Target: HPt (histidine-containing phosphotransfer) domain-containing protein from Sphingomonadales.

Target sequence: MSYEAGNLDMALTAVVGDDPLLIHDLRRAFLESADRQIDMASRARDEAAWKQALWRLRGLSGSFGILPMIALAEEAEQARPGDAKMLKRLRAVLDELAAG

Starting minibinder sequence: SNPWAHMFDIMQRLFEDIATKTFIKIAKKLIKLVKRKTKEAKEALKTQKLSKKERKETKQRVKNQKEFIKNLKKLLKKAQKQYKKEQQ

Structure prediction before any mutation:
């Protein structure tokens, strides 16, 4: 993860301050939303559905400033729909964000 | 940048992706928080000796916070309508 722009808790702290329960809720909501978009990408039946899920993931990640997910989603847009290697990499980034 | 504009964009995206009940919970908590921050900022404008720069910045922050509350309340009402439909 980027040490400057990819810190989910830092971006959220700027708005919510020291409300740890609200930060926790927003962190979980981001992870739930990102997981849903990756799942939708994995279920995409054509290029349009694949790209739409990744555009939404990129947009969400951009709003939170999560640079590694932005970069990876952009890379995955150019891959074949359902690319297993891309999906594995996307889930690895999500798992890393969840652990941190 | 305007962190309240960023937070509203985040809330718009979450509304589309997470469970409606979860969104409502978060939106209510966030409105309550920002209302409290707005009240505190307005009290500071009334009672504290602020520099000209500090006073201008605080007034702008209050304006941004009020705009955020207004917009998020509209989105919350939409979410509450949707939740009622899901229960029927």
């Amino acid at each position: 993860m980027s040490y400057e722009a990819g810190n989910l808790d830092m971006a959220l702290t700027a708005v919510v301050g020291d409300d740890p329960l609200l930060i926790h809720d927003l962190r979980r909501a981001f992870l739930e939303s990102a997981d849903r978009q990756i799942d939708m990408a994995s279920r995409a039946r054509d290029e349009a559905a694949w790209k739409q899920a990744l555009w939404r993931l990129r947009g969400l990640s951009g709003s939170f400033g999560i640079l590694p997910m932005i970069a990876l989603a952009e890379e995955a847009e150019q891959a074949r729909p359902g690319d297993a290697k891309m999906l594995k990499r996307l889930r690895a980034v999500l798992d890393e964000l969840a652990a941190g | 940048s305007n962190p309240w504009a960023h937070m509203f964009d985040i809330m718009q995206r979450l509304f589309e992706d997470i469970a409606t009940k979860t969104f409502i919970k978060i939106a209510k908590k966030l409105i309550k928080l920002v209302k409290r921050k707005t009240k505190e900022a307005k009290e500071a404008l009334k009672t504290q000796k602020l520099s000209k720069k500090e006073r201008k910045e605080t007034k702008q922050r209050v304006k941004n916070q009020k705009e955020f509350i207004k917009n998020l309340k509209k989105l919350l009402k939409k979410a509450q309508k949707q939740y009622k439909k899901e229960q029927q």

All structures and binding outcomes here were computed, and none were measured.

## Variant 1

Arg13→Tyr with Ala19→Ser, compared with the starting design, was predicted to enhance affinity. In the binder's first helix, Tyr13 gave up arginine's hydrogen bonds to target Gly59 and Ser63 but lay against target Arg56, Gly59 and Leu60. An uncharged ring may have suited the neighbourhood of that positive arginine. Binder Ser19, in the following loop, only grazed target Glu32, though neither mutation was tested alone. The pair became the working design.

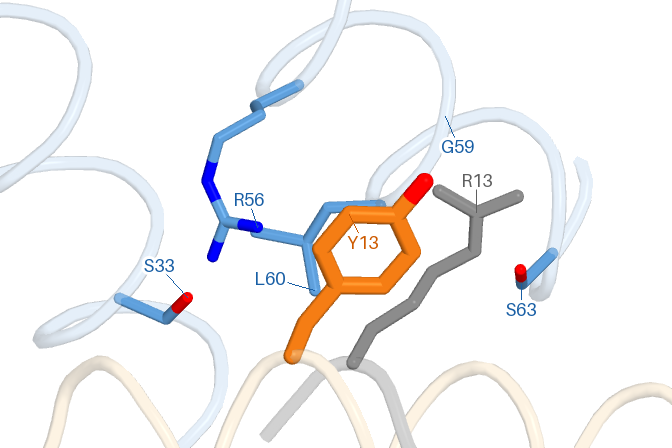
Arg13→Tyr near target Arg56, Gly59, Leu60 and Ser63, with the old side chain gray, the new one orange and target residues blue. Throughout, dashed lines are the polar contacts of just the one model drawn; the discussion ignores those that don't recur across predictions.

## Variant 2

Asp17→His, in the first helix, strongly disfavored modelled binding and was dropped. Aspartate had formed salt bridges with target Arg36 and Arg56 and hydrogen bonds with target Ser33 and Gln37. Histidine managed only a backbone hydrogen bond with target Arg36, suggesting that this basic patch called for a compact, negative side chain.

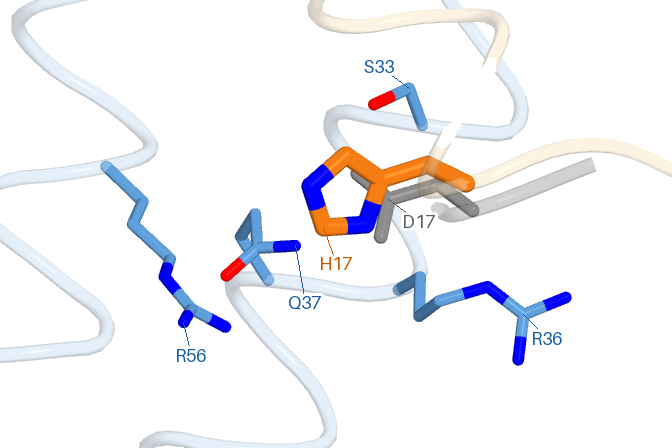
Asp17→His among target Ser33, Arg36, Gln37 and Arg56.

## Variant 3

With Trp4→Tyr, predicted affinity went up, and the mutation was kept. Both rings rested on target Val15 from the start of the first helix. The new contacts arose nearby: binder Pro3 met target Ala14, and binder His6 hydrogen-bonded to the backbone of target Ser63. The smaller ring perhaps let the helix settle differently.

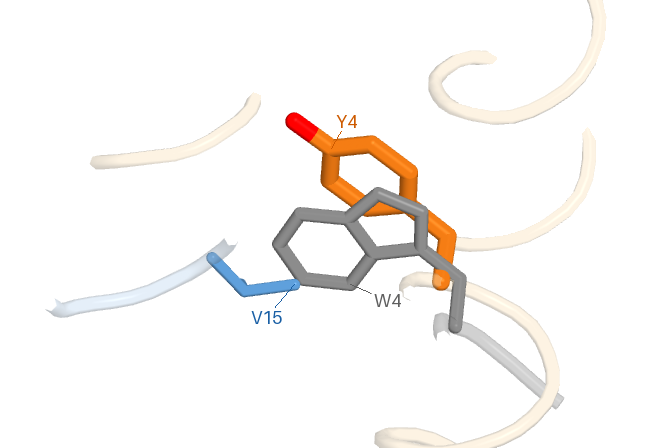
Trp4→Tyr beside target Val15.

## Variant 4

Pro3→Val was predicted to preserve the working design's affinity and was not adopted. At the tip of the first helix, proline had touched target Ala11 and Ala14, while valine touched target Ala11 and Val15, apparently an even trade of small nonpolar contacts.

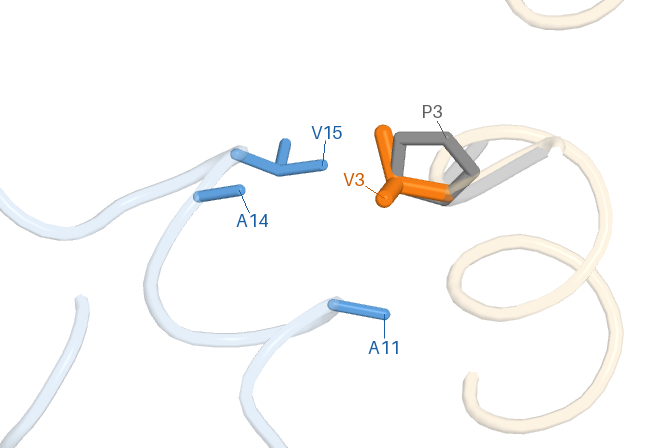
Pro3→Val near target Ala11, Ala14 and Val15.

## Variant 5

Lys25→Arg, in the binder's second helix, had a neutral influence on computed binding. Arginine formed a salt bridge with target Asp25, which lysine had hardly reached. Charge pairs must compete with water, which may explain why the extra contact earned nothing. Lysine stayed.

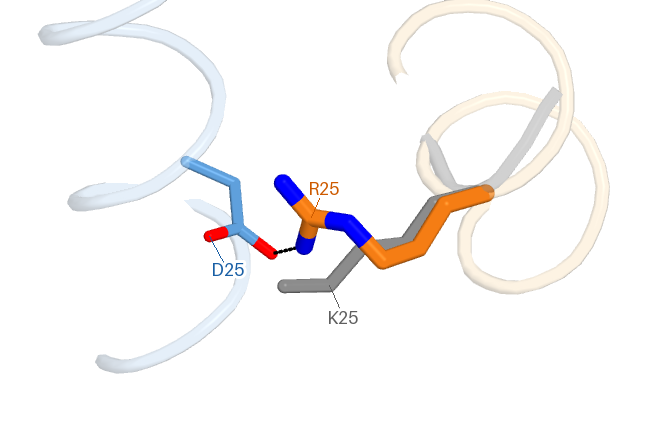
Lys25→Arg opposite target Asp25.

## Variant 6

For Arg36→Tyr with Lys37→Glu, predicted affinity went down, and both were discarded. Each original second-helix residue had made a salt bridge with target Asp18. Tyrosine found no lasting partner, and glutamate merely brushed target Val15. Removing positive charge and adding an acid near the target's aspartate was a plausible cause, with each mutation's share unknown.

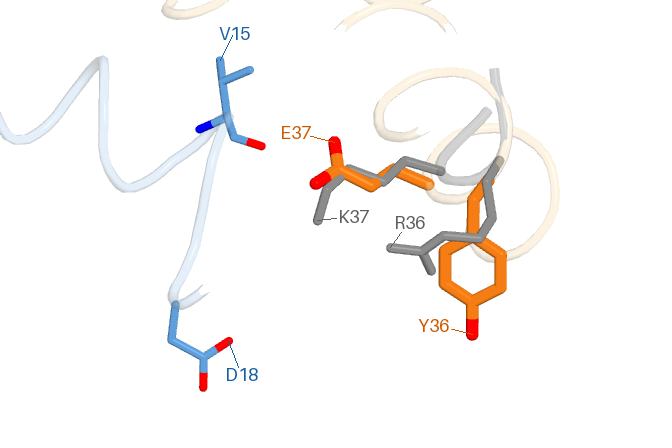
Arg36→Tyr and Lys37→Glu near target Val15 and Asp18.

## Variant 7

His6→Leu with Lys29→Trp was predicted to reduce affinity sharply relative to the working design, which stood unchanged. Leucine lost histidine's contact with target Ala11 and its hydrogen bond to the target Ser63 backbone. In the second helix, tryptophan exchanged a salt bridge with target Asp25 for a hydrogen bond to target Asp19, and leaned on target Leu21 and Leu22. The binder's loop also lost contacts with target Glu32 and Ser33. Either mutation could have been responsible.

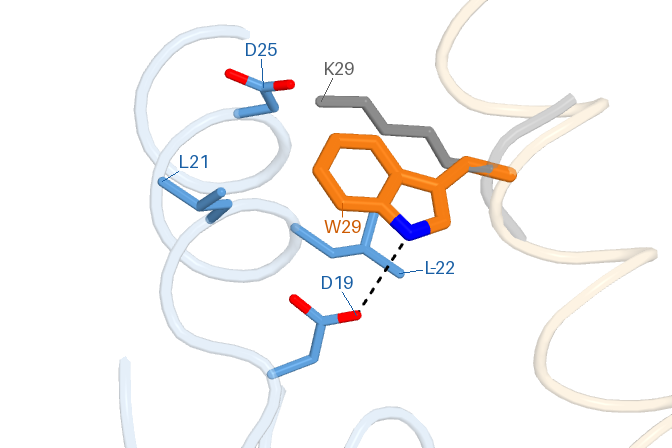
Lys29→Trp near target Asp19, Leu21, Leu22 and Asp25.

## Variant 8

His6→Arg, in the first helix, was neutral for modelled binding and was set aside. Arginine retained the hydrogen bond to the target Ser63 backbone, added another to target Gly62, formed a salt bridge with target Asp9, and touched target Leu12 in place of Ala11. These richer contacts did not explain the unchanged outcome.

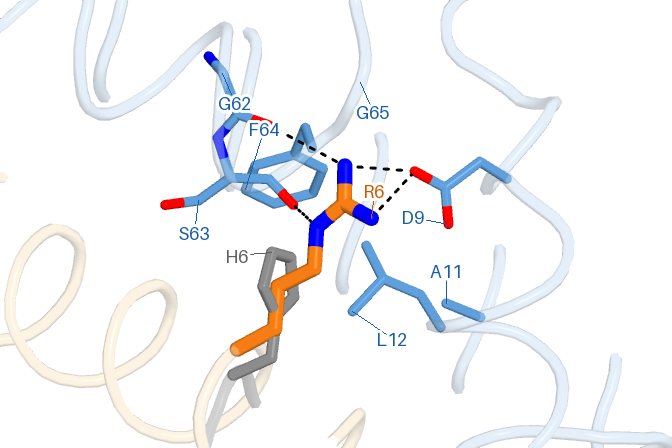
His6→Arg among target Asp9, Ala11, Leu12, Gly62 and Ser63.

## Variant 9

With Lys29→Tyr, predicted affinity stayed flat, so lysine remained. Tyrosine still lay on target Leu22 and hydrogen-bonded to target Asp19, while binder Leu33 slipped off target Val16. The salt bridge to target Asp25 disappeared and thus seemed replaceable. Variant 7 had more likely suffered from the change at binder position 6 or from tryptophan's bulk.

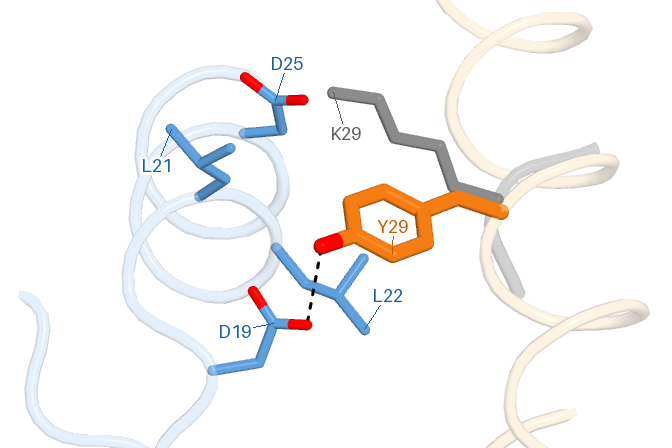
Lys29→Tyr near target Asp19, Leu21, Leu22 and Asp25.

## Variant 10

His6→Arg, Asp9→Ile, Ile10→Phe and Lys84→Ala together were predicted to enhance affinity, and all four entered the working design. Binder Arg6 again engaged target Asp9 and the backbone of target Gly62 and Ser63. Further along the first helix, Ile9 rested on target Ser63, where the binder's aspartate had held no stable contact. Binder Ile10 had touched target Leu12, Ser63 and Phe64, whereas phenylalanine reached a hydrophobic cluster of target Leu26, Phe30, Leu60 and Phe64.

Binder position 84, in the third helix, stayed off the interface. Since His6→Arg alone had been neutral, better nonpolar packing at binder positions 9 and 10 was the likeliest explanation, although neither mutation was isolated.

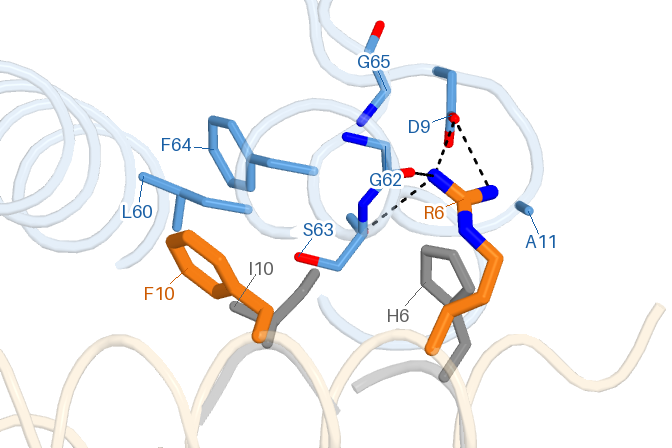
His6→Arg and Ile10→Phe near target Asp9, Leu60, Gly62, Ser63 and Phe64.

## Variant 11

Tyr4→Ile, Ile18→Ser, Ser19→Asn and Leu30→Arg, all within the binding region, strongly disfavored predicted binding and were rejected. Binder position 4 let go of target Val15. In the loop, Ser18 lost isoleucine's packing against target Ala29, Glu32 and Ser33, and Asn19 lost the backbone hydrogen bond to target Glu32. Binder Arg30 still touched target Leu22, but brought a charge to a nonpolar contact. Several losses probably added up.

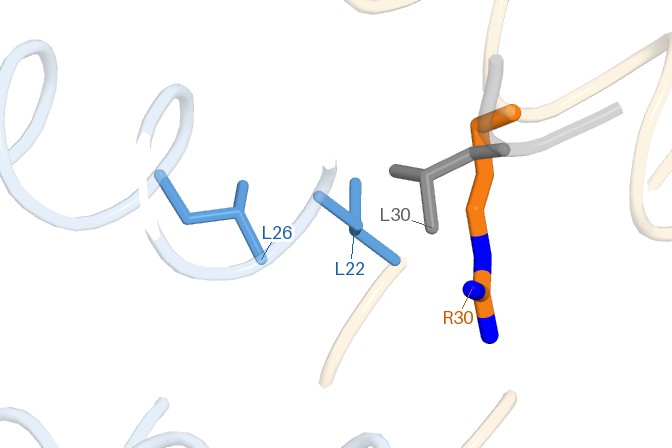
Leu30→Arg beside target Leu22 and Leu26.

## Variant 12

For Ile18→Thr, expected affinity fell, and isoleucine was retained. The smaller, more polar threonine only skimmed target Ala29 and Glu32 and no longer packed against target Ser33. Contacts also shifted elsewhere, but this single mutation suggested that the loop needed a substantial hydrophobic side chain to lie against the target helix.

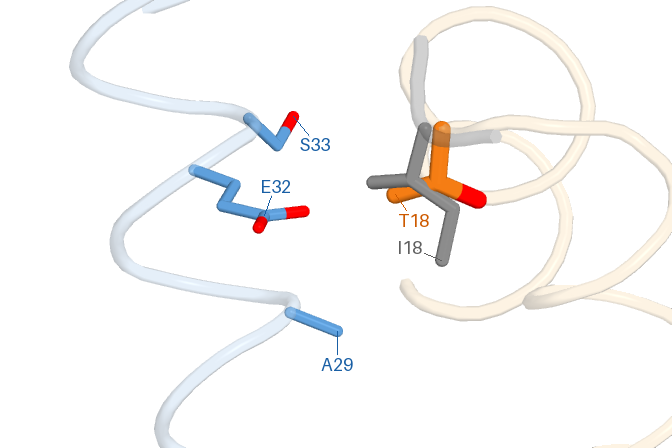
Ile18→Thr near target Ala29, Glu32 and Ser33.

## Variant 13

Glu16→Ile with Leu33→Phe was predicted to reduce affinity compared with the working design and was not kept. Both added local packing: isoleucine on target Arg56, which glutamate had scarcely touched, and phenylalanine on target Leu22 as well as Val16. However, binder Pro3 left target Ala11 and Val15, and binder Arg6 lost its hydrogen bond to the target Ser63 backbone. Those losses, or removing an acid near the target's arginines, may have outweighed the gains.

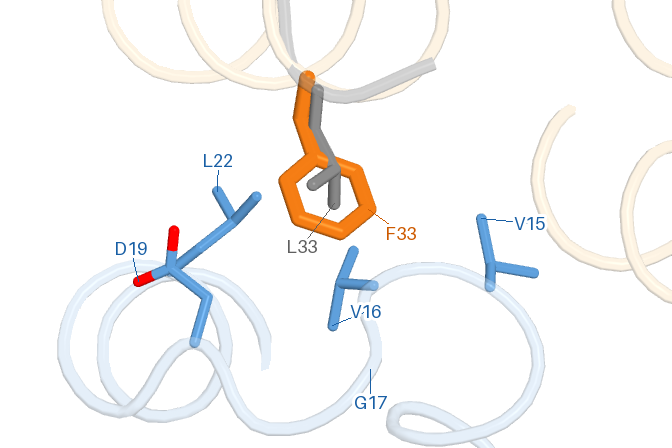
Leu33→Phe near target Val15, Val16, Asp19 and Leu22.

## Variant 14

Tyr4→Ile, Arg6→Ala, Asp17→Glu and Leu30→Ala together heavily disfavored computed binding, and none was carried forward. Binder Ile4 again failed to hold target Val15, alanine at position 6 lacked all of arginine's polar contacts, and binder Ala30 hardly reached target Leu22. The longer Glu17 kept the salt bridge to target Arg36 but lost the one to target Arg56. No single mutation could be blamed.

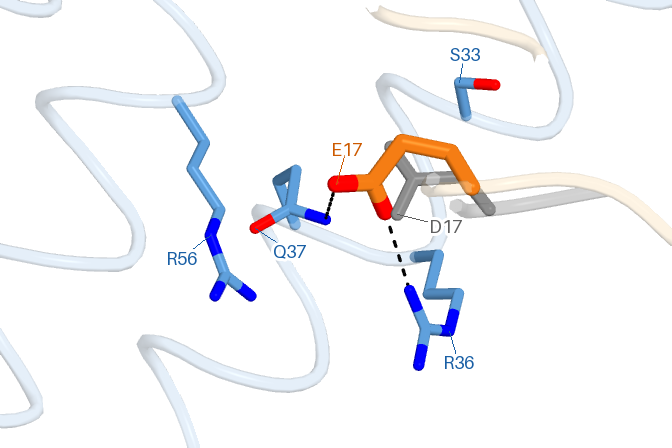
Asp17→Glu among target Ser33, Arg36, Gln37 and Arg56.

## Variant 15

With Arg6→Tyr, predicted affinity dropped, so arginine stayed. Tyrosine lay against target Ser63 without the salt bridge to target Asp9 or the hydrogen bonds to the target backbone. Histidine and arginine, which had fared alike, both bonded to the backbone of target Ser63, whereas leucine, alanine and tyrosine did not. That bond may therefore have mattered more than the charge.

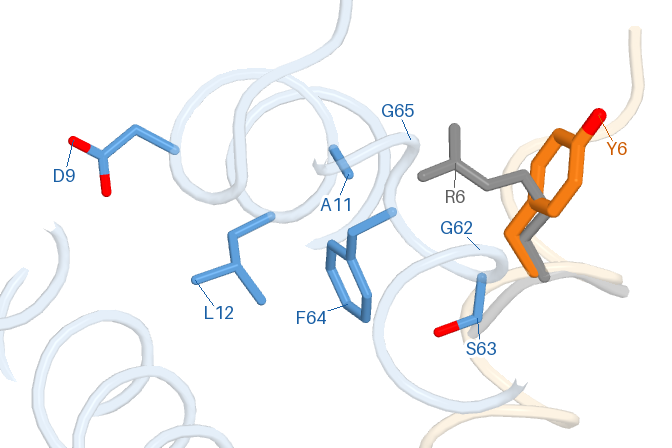
Arg6→Tyr among target Asp9, Leu12, Gly62 and Ser63.

## Variant 16

Met7→Arg with Asp17→Glu was predicted to leave affinity far below that of the working design, and the pair was discarded. Methionine had sat against target Leu12 and Val15. Arginine touched target Val15 and Val16 and hydrogen-bonded to the former's backbone, while binder Pro3 and Tyr4 came away from the target. Glutamate made none of aspartate's salt bridges or hydrogen bonds. A charge on a nonpolar patch and an overlong acid could both have contributed.

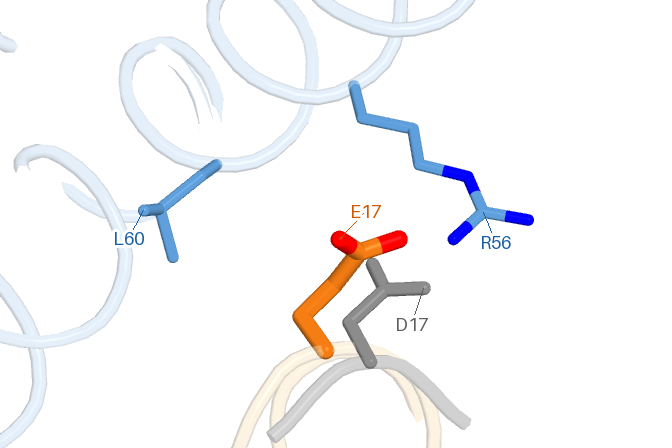
Asp17→Glu near target Arg56 and Leu60, with the old binder laid onto the new pose.

## Variant 17

Ile9→Pro, within the first helix, disfavored modelled binding and was dropped. Proline kept little of isoleucine's contact with target Ser63, and hydrogen bonds from binder Arg6 to target Gly62 and binder Ser19 to target Glu32 disappeared. Lacking a backbone amide hydrogen, proline may have distorted the helix.

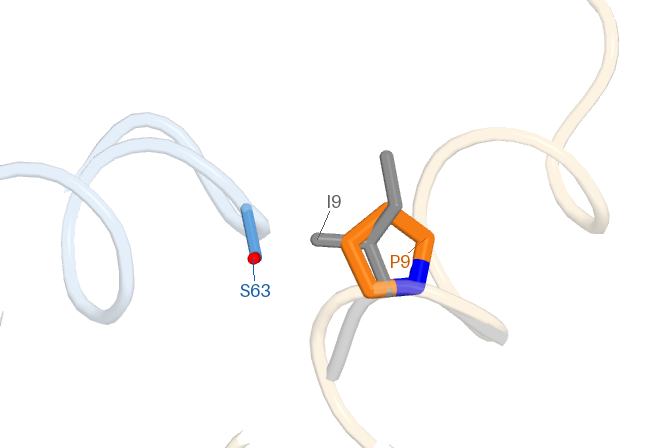
Ile9→Pro beside target Ser63.

## Final design

The best design was variant 10, carrying Trp4→Tyr, His6→Arg, Asp9→Ile, Ile10→Phe, Arg13→Tyr, Ala19→Ser and Lys84→Ala. It was predicted to bind far better than the starting design, and its interface was modelled with confidence.

Final sequence: SNPYARMFIFMQYLFEDISTKTFIKIAKKLIKLVKRKTKEAKEALKTQKLSKKERKETKQRVKNQKEFIKNLKKLLKKAQKQYAKEQQ

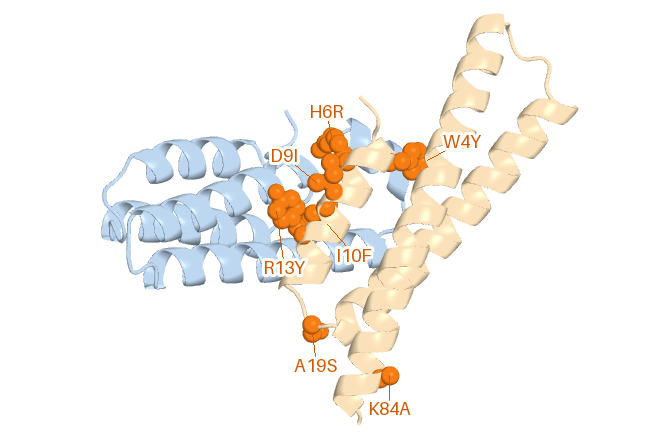
The final complex, with the target pale blue, the binder pale orange and side chains that differ from the start as orange spheres.

## What the target wants

The predictions favored an interface carried by the binder's first helix and the loop after it. Single mutations supported Asp17 between target Arg36 and Arg56, hydrophobic Ile18 against target Ala29, tyrosine over tryptophan at position 4, and arginine or histidine at position 6 to bond with the target Ser63 backbone. Binder Ile9, Phe10 in the target's hydrophobic cluster, and Tyr13 over target Gly59 and Leu60 were favored as parts of combinations. The second helix supplied leucines against target Val16 and Leu22, and appeared to benefit from positive charge at binder positions 36 and 37. Binder positions 3, 25 and 29 tolerated some change.

The predictions argued against replacing binder Asp17, probably even with glutamate, and against a small polar residue at 18, proline at 9, or a residue at 6 that missed the target backbone. Isoleucine at 4 and arginine at 7 or 30 were suspect, though seen only in combinations. Extra contacts alone did not reliably raise predicted affinity, especially when established ones were lost elsewhere.